The starting design is a 78-residue minibinder that lays two helices and a leading loop against large ribosomal subunit protein eL31 from Trichinella.

The target: MVKKQKDSSEKSKKLSPVTREYTVHMHKRIHGIGFKKRAPRAIKEIRKFARQQMGTDDVRIDTRLNKHIWSRGIRNVPFRIRIRLSRRENEDEESTTKAYTLVTHVPVESFKRLRTINVQAED

The starting binder: QEDEEGKFTKAELDKRKDMFVQIVDAIEEEVAAGDGKDSAEEGREEYEDLKEIMDEIFSQSGEEFNPEEELAKARARR

The binder's nonpolar side chains meet target P40, I43, W70 and I74, while its acidic ones pair with target lysines and arginines. All structures here are models, and whether a change strengthens, weakens or preserves binding is computed, not measured.

The first variant swaps I to A at position 23 and D to S at position 49. Binder I23 rests on target P40 and I74, and D49 forms a salt bridge with target K44. Is it predicted to bind more or less avidly than the starting design? Far less avidly. Both smaller residues only graze the target, and several binder contacts with target W70 disappear. Lost packing and lost charge pairing may both contribute.

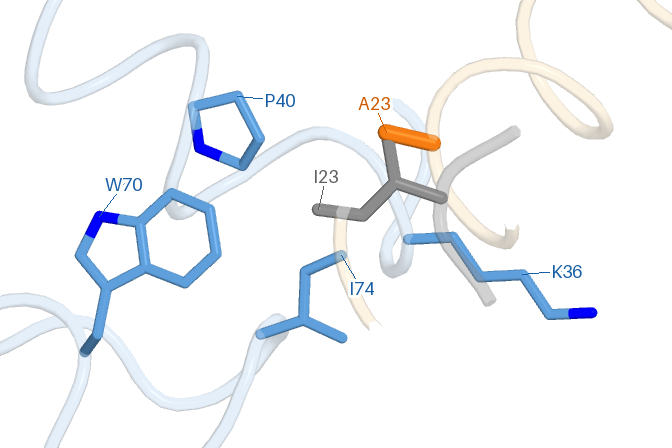
I to A at position 23 near target P40 and I74, with the old side chain gray, the new one orange and target residues blue. In every panel, a dashed line is a polar contact in that particular model; a bond that most other predictions lack is treated as absent in the text.

Take R to N at position 16 with M to W at position 54. Both original residues touch target W70, and R16 also hydrogen-bonds to target N66. Does this variant gain affinity? No, predicted affinity is about unchanged. N16 hardly reaches W70, but binder W54, I23 and I57 lie against it, perhaps compensating.

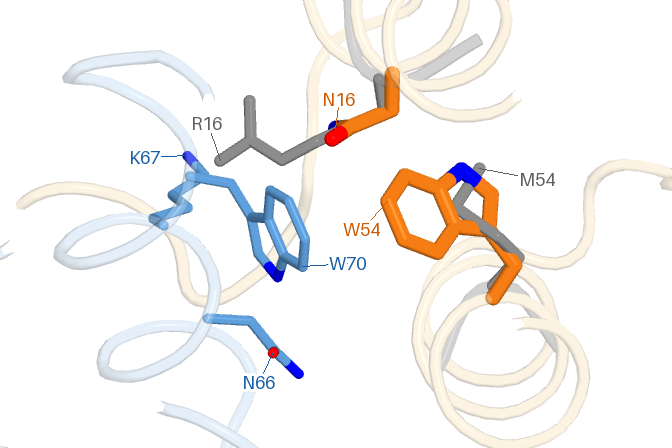
R to N at position 16 and M to W at position 54, beside target N66 and W70.

Now try K to R at position 15, where the lysine brushes target S71, and R to F at position 16, giving up the arginine that meets target N66 and W70. Does this damage the interface? No, binding is predicted to benefit. R15 hydrogen-bonds to the backbone of target W70 and S71, while F16 lies against W70. Arginine's multiple donors and an aromatic partner for tryptophan plausibly suit this patch, though their shares cannot be separated. Both swaps carry forward into the best design so far.

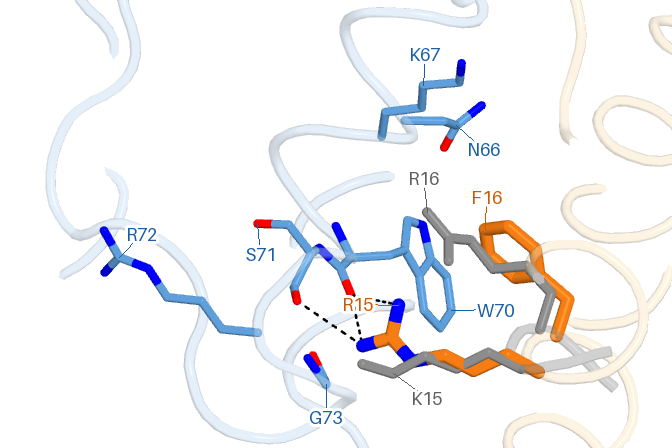
K to R at position 15 and R to F at position 16, around target W70 and S71.

Next come K to Y at position 7, F to H at position 8 and M to I at position 54. Binder K7 makes a backbone hydrogen bond with target K67, F8 covers target T63, N66 and K67, and M54 meets target W70. Is this a predicted improvement on the best design so far? No, it is roughly equal. Y7 and I54 make only glancing contact, but H8 retains T63 and K67, and binder E5 settles against target R64, possibly offsetting the losses.

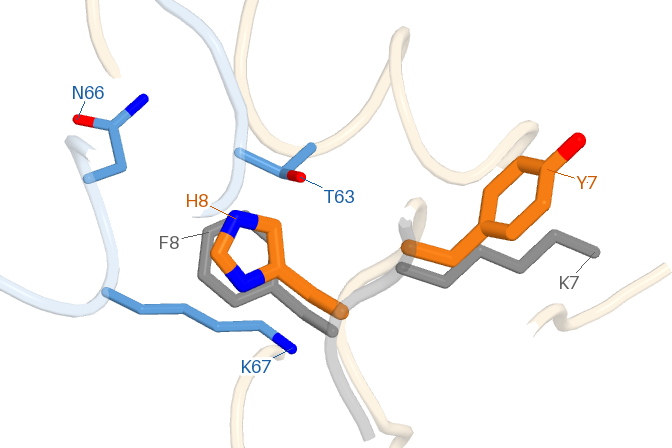
K to Y at position 7 and F to H at position 8, near target T63, N66 and K67.

Suppose we swap E to W at position 12 and R to Y at position 15. The glutamate pairs with target K67, and the arginine bonds to the backbone of target W70 and S71. Would the binder lose grip? No, its predicted grip stays about the same. W12 leans on K67 and S71, and Y15 bonds to the backbone of target W70 and G73. These contacts apparently replace the old ones.

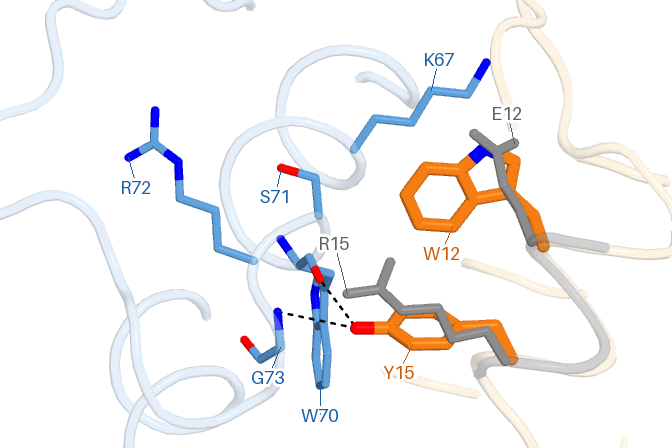
E to W at position 12 and R to Y at position 15, beside target K67, W70 and S71.

Consider M to D at position 19 with E to T at position 56. Binder M19 spans target W70, G73 and I74, while E56 pairs with target R47 and bonds to the backbone of target I61. Is predicted binding more or less avid? Less avid. T56 has no lasting contact, although binder E52 picks up R47. D19 puts a short, charged side chain against W70 and I74, probably a poor match. Either swap could be responsible.

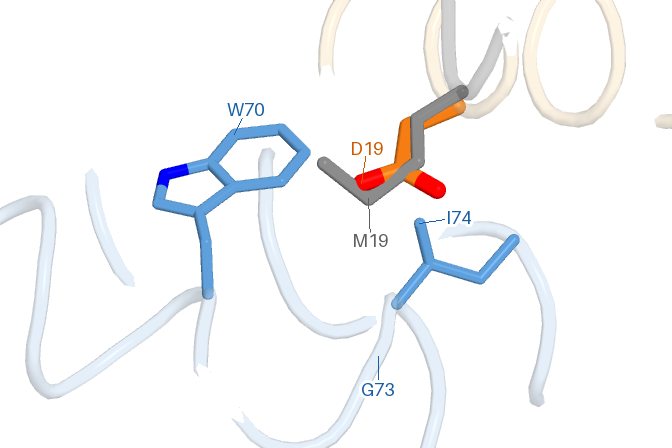
M to D at position 19, facing target W70, G73 and I74.

Another variant combines E to Q at position 4, E to R at position 12 and I to K at position 57. Binder E4 has no regular partner, E12 pairs with target K67, and I57 sits against target N66. Is there a gain in affinity? No, the prediction is far worse, and the binder cannot be placed reliably. New contacts are therefore unknown, but added positive charge may be unwelcome on this basic surface.

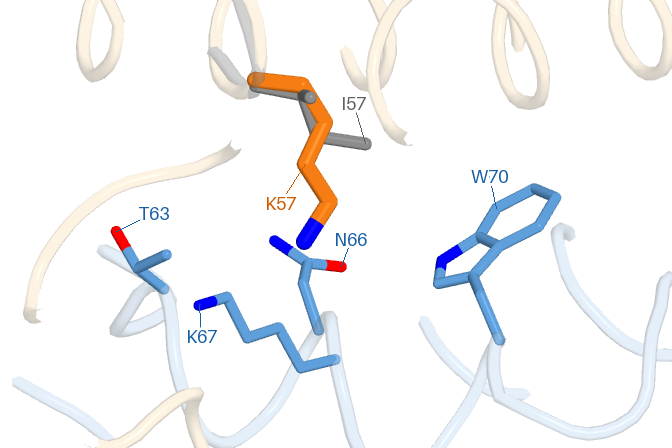
I to K at position 57, laid onto the earlier design's pose, near target N66 and W70.

What about F to Y at position 8 and L to F at position 50? Binder F8 lies across target T63, N66 and K67, and L50 just reaches target P40. Is the interface harmed? Yes, binding is predicted to suffer. Y8 adds a hydrogen bond to N66 and F50 presses on P40, while binder M54 loses target W70. The contacts do not clearly explain the decline.

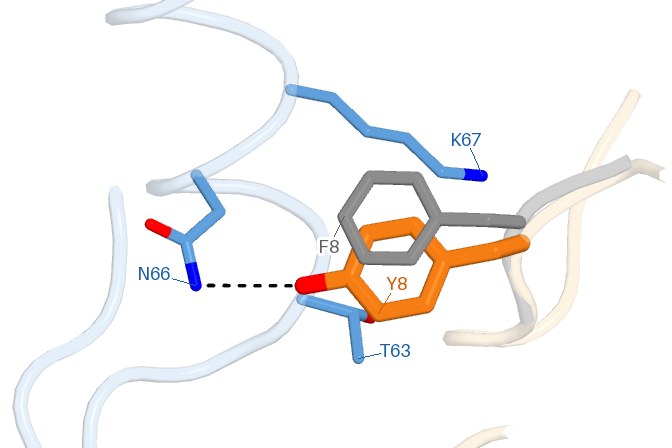
F to Y at position 8, against target T63, N66 and K67.

Now swap E to K at position 5, Q to M at position 22 and E to D at position 45. Binder E5 skims target R64, Q22 touches target I74, and E45 has no stable contact. Should we expect an improvement? No, the modelled result is roughly equal. Each replacement behaves like its predecessor, which probably explains the tie.

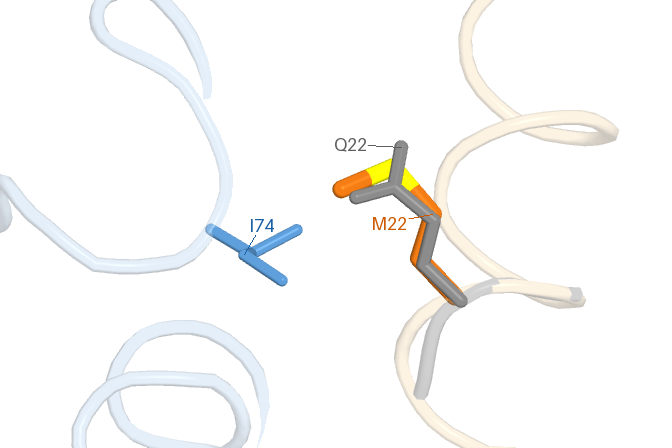
Q to M at position 22, beside target I74.

Take I to M at position 23, D to P at position 49 and E to D at position 56. Binder I23 now meets target P40, W70 and I74, D49 pairs with target K44, and E56 holds target R47 and I61. Would the grip loosen? Yes, it is predicted to loosen greatly. M23 keeps all three partners, but P49 loses K44, and the shorter D56 retains only R47. Proline may also distort the second helix.

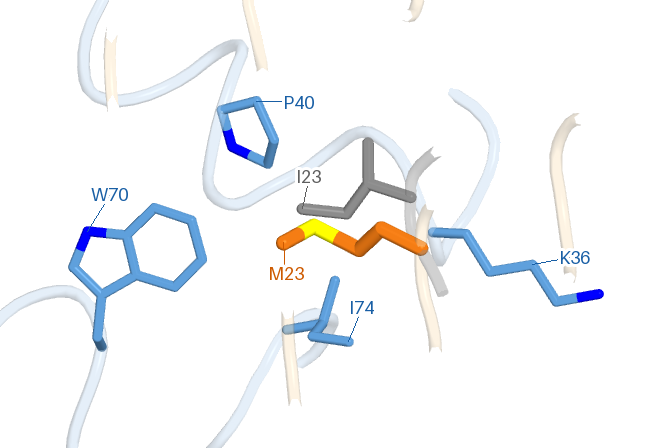
I to M at position 23, among target P40, W70 and I74.

Try E to S at position 5, at the fringe of target R64, and I to V at position 23, against target P40, W70 and I74. Does this variant bind more or less avidly? About equally, by prediction. S5 still skims R64, and V23 gives up W70 but keeps P40 and I74. Valine seems large enough here.

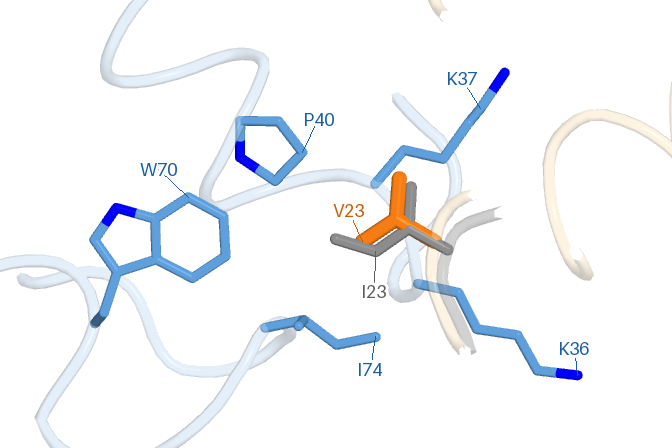
I to V at position 23, near target P40, W70 and I74.

Next are F to P at position 16 and I to L at position 53. Binder F16 rests on target W70, and I53 on target P40 and I43. Do these swaps raise affinity? No, the prediction is much worse, with no trustworthy binding arrangement. Proline lacks the backbone NH that a helix uses and is the likelier cause, though the leucine is never tested alone.

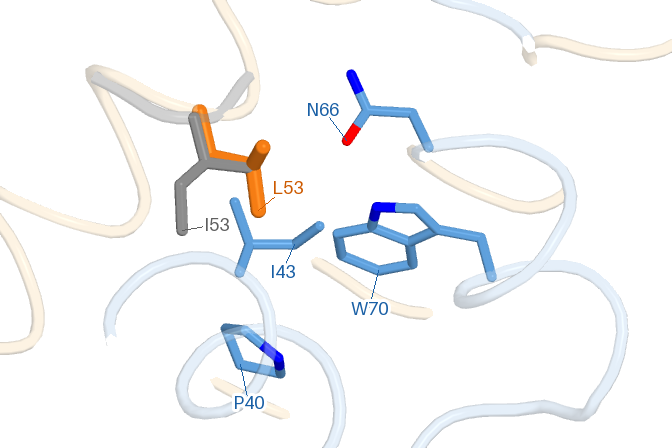
I to L at position 53, near target P40 and I43.

Consider R to K at position 15, M to R at position 19 and E to D at position 46. Binder R15 bonds to the backbone of target W70 and S71, M19 covers target W70, G73 and I74, and E46 pairs with target K37. Does the interface suffer? No, binding is expected to hold. K15 lets go, but R19 bonds to the W70 backbone while lying against W70 and I74, perhaps taking over that role. D46 pairs with target K37 and R41.

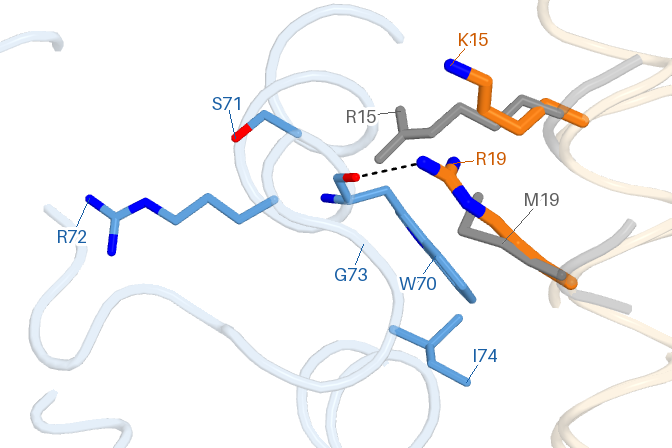
R to K at position 15 and M to R at position 19, around target W70, S71 and I74.

Now combine K to R at position 7, E to Q at position 30 and I to A at position 57. Binder K7 makes its backbone bond with target K67, E30 pairs with target K37, and I57 meets target N66. Is this a predicted improvement? No, it is a long step backward. R7 keeps its bond, Q30 trades the salt bridge for a hydrogen bond, and A57 loses contact. Binder M54 and E56 also lose packing. Both variants replacing I57 fare badly, suggesting that it matters, though neither isolates it.

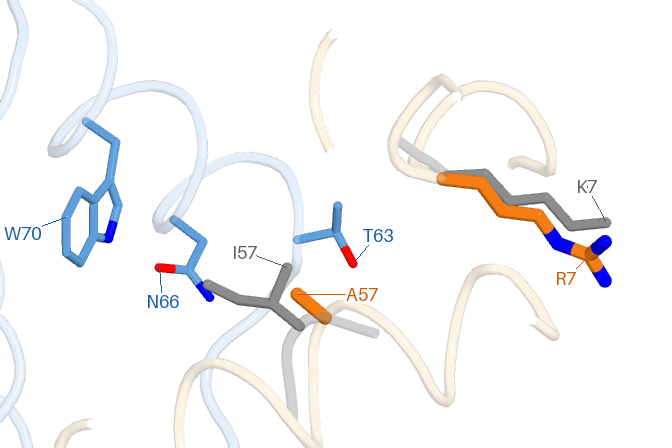
K to R at position 7 and I to A at position 57, near target T63, N66 and W70.

Suppose we make G to T at position 6 and F to I at position 16. Binder G6 has a backbone hydrogen bond with target T63, and F16 sits on target W70. Would the binder lose grip? No, the computed grip is much the same. T6 keeps the bond, and although I16 scarcely reaches W70, binder I53 and I57 now meet it. That tryptophan appears to accept different partners.

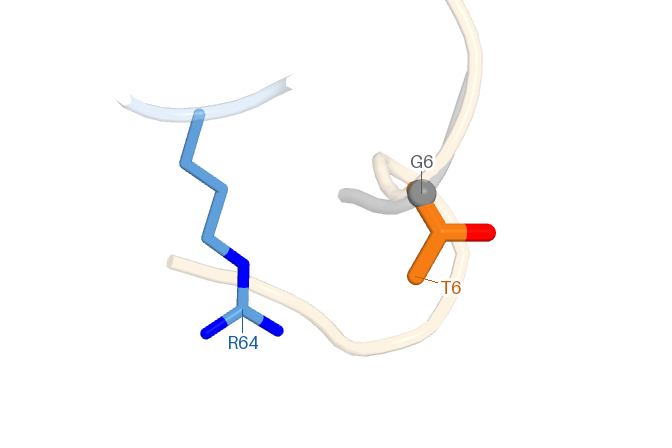
G to T at position 6, near target R64.

Take E to Y at position 5, I to V at position 23 and E to F at position 46. Binder E5 skims target R64, I23 meets target P40, W70 and I74, and E46 pairs with target K37. Is predicted binding more or less avid? More avid. Y5 lies against R64 and makes a backbone hydrogen bond with target T63. F46 spreads over target K37, P40 and R41, and V23 keeps P40 and I74. Since the valine earlier featured in a tie, the gain probably comes from one or both rings, which can pack along lysine and arginine side chains. All three swaps are kept.

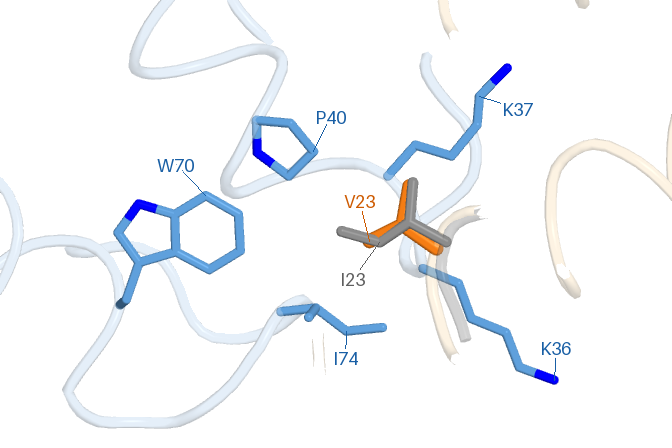
I to V at position 23, near target K37, P40 and I74.

This variant is the best overall, predicted to bind far better than the start, with a confidently modelled interface. It carries Y5, R15, F16, V23 and F46.

The final binder: QEDEYGKFTKAELDRFKDMFVQVVDAIEEEVAAGDGKDSAEEGREFYEDLKEIMDEIFSQSGEEFNPEEELAKARARR

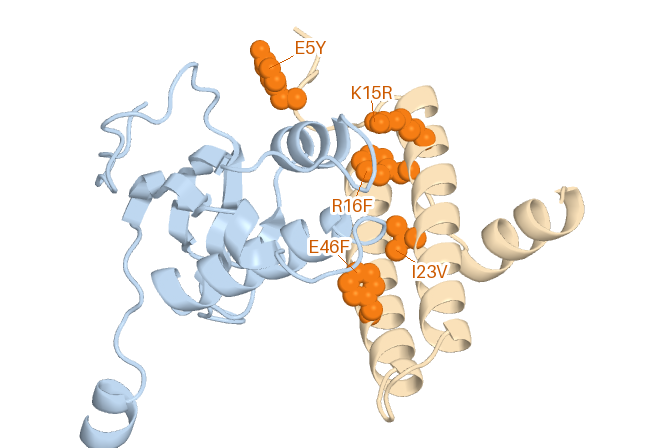
The final complex, with the target pale blue, the binder pale orange and side chains that differ from the start as orange spheres.

So what does this target want? The predictions favor nonpolar cover for target P40, I43, W70 and I74, supplied by binder F16, M19, V23, L50, I53 and M54, with I57 against target N66. They favor a hydrogen-bond donor to the W70 backbone from binder position 15 or 19, and rings at positions 5, 8 and 46 lying along basic side chains. Acidic residues at binder positions 30, 49 and 56 appear worth keeping for target K37, K44 and R47, with glutamate at 56 also reaching the backbone of target I61.

The predictions discourage proline within the helices, alanine at 23 or 57, lysine at 57, aspartate at 19, and Y8 combined with F50. Because every swap comes with others, these preferences remain inferences from combinations.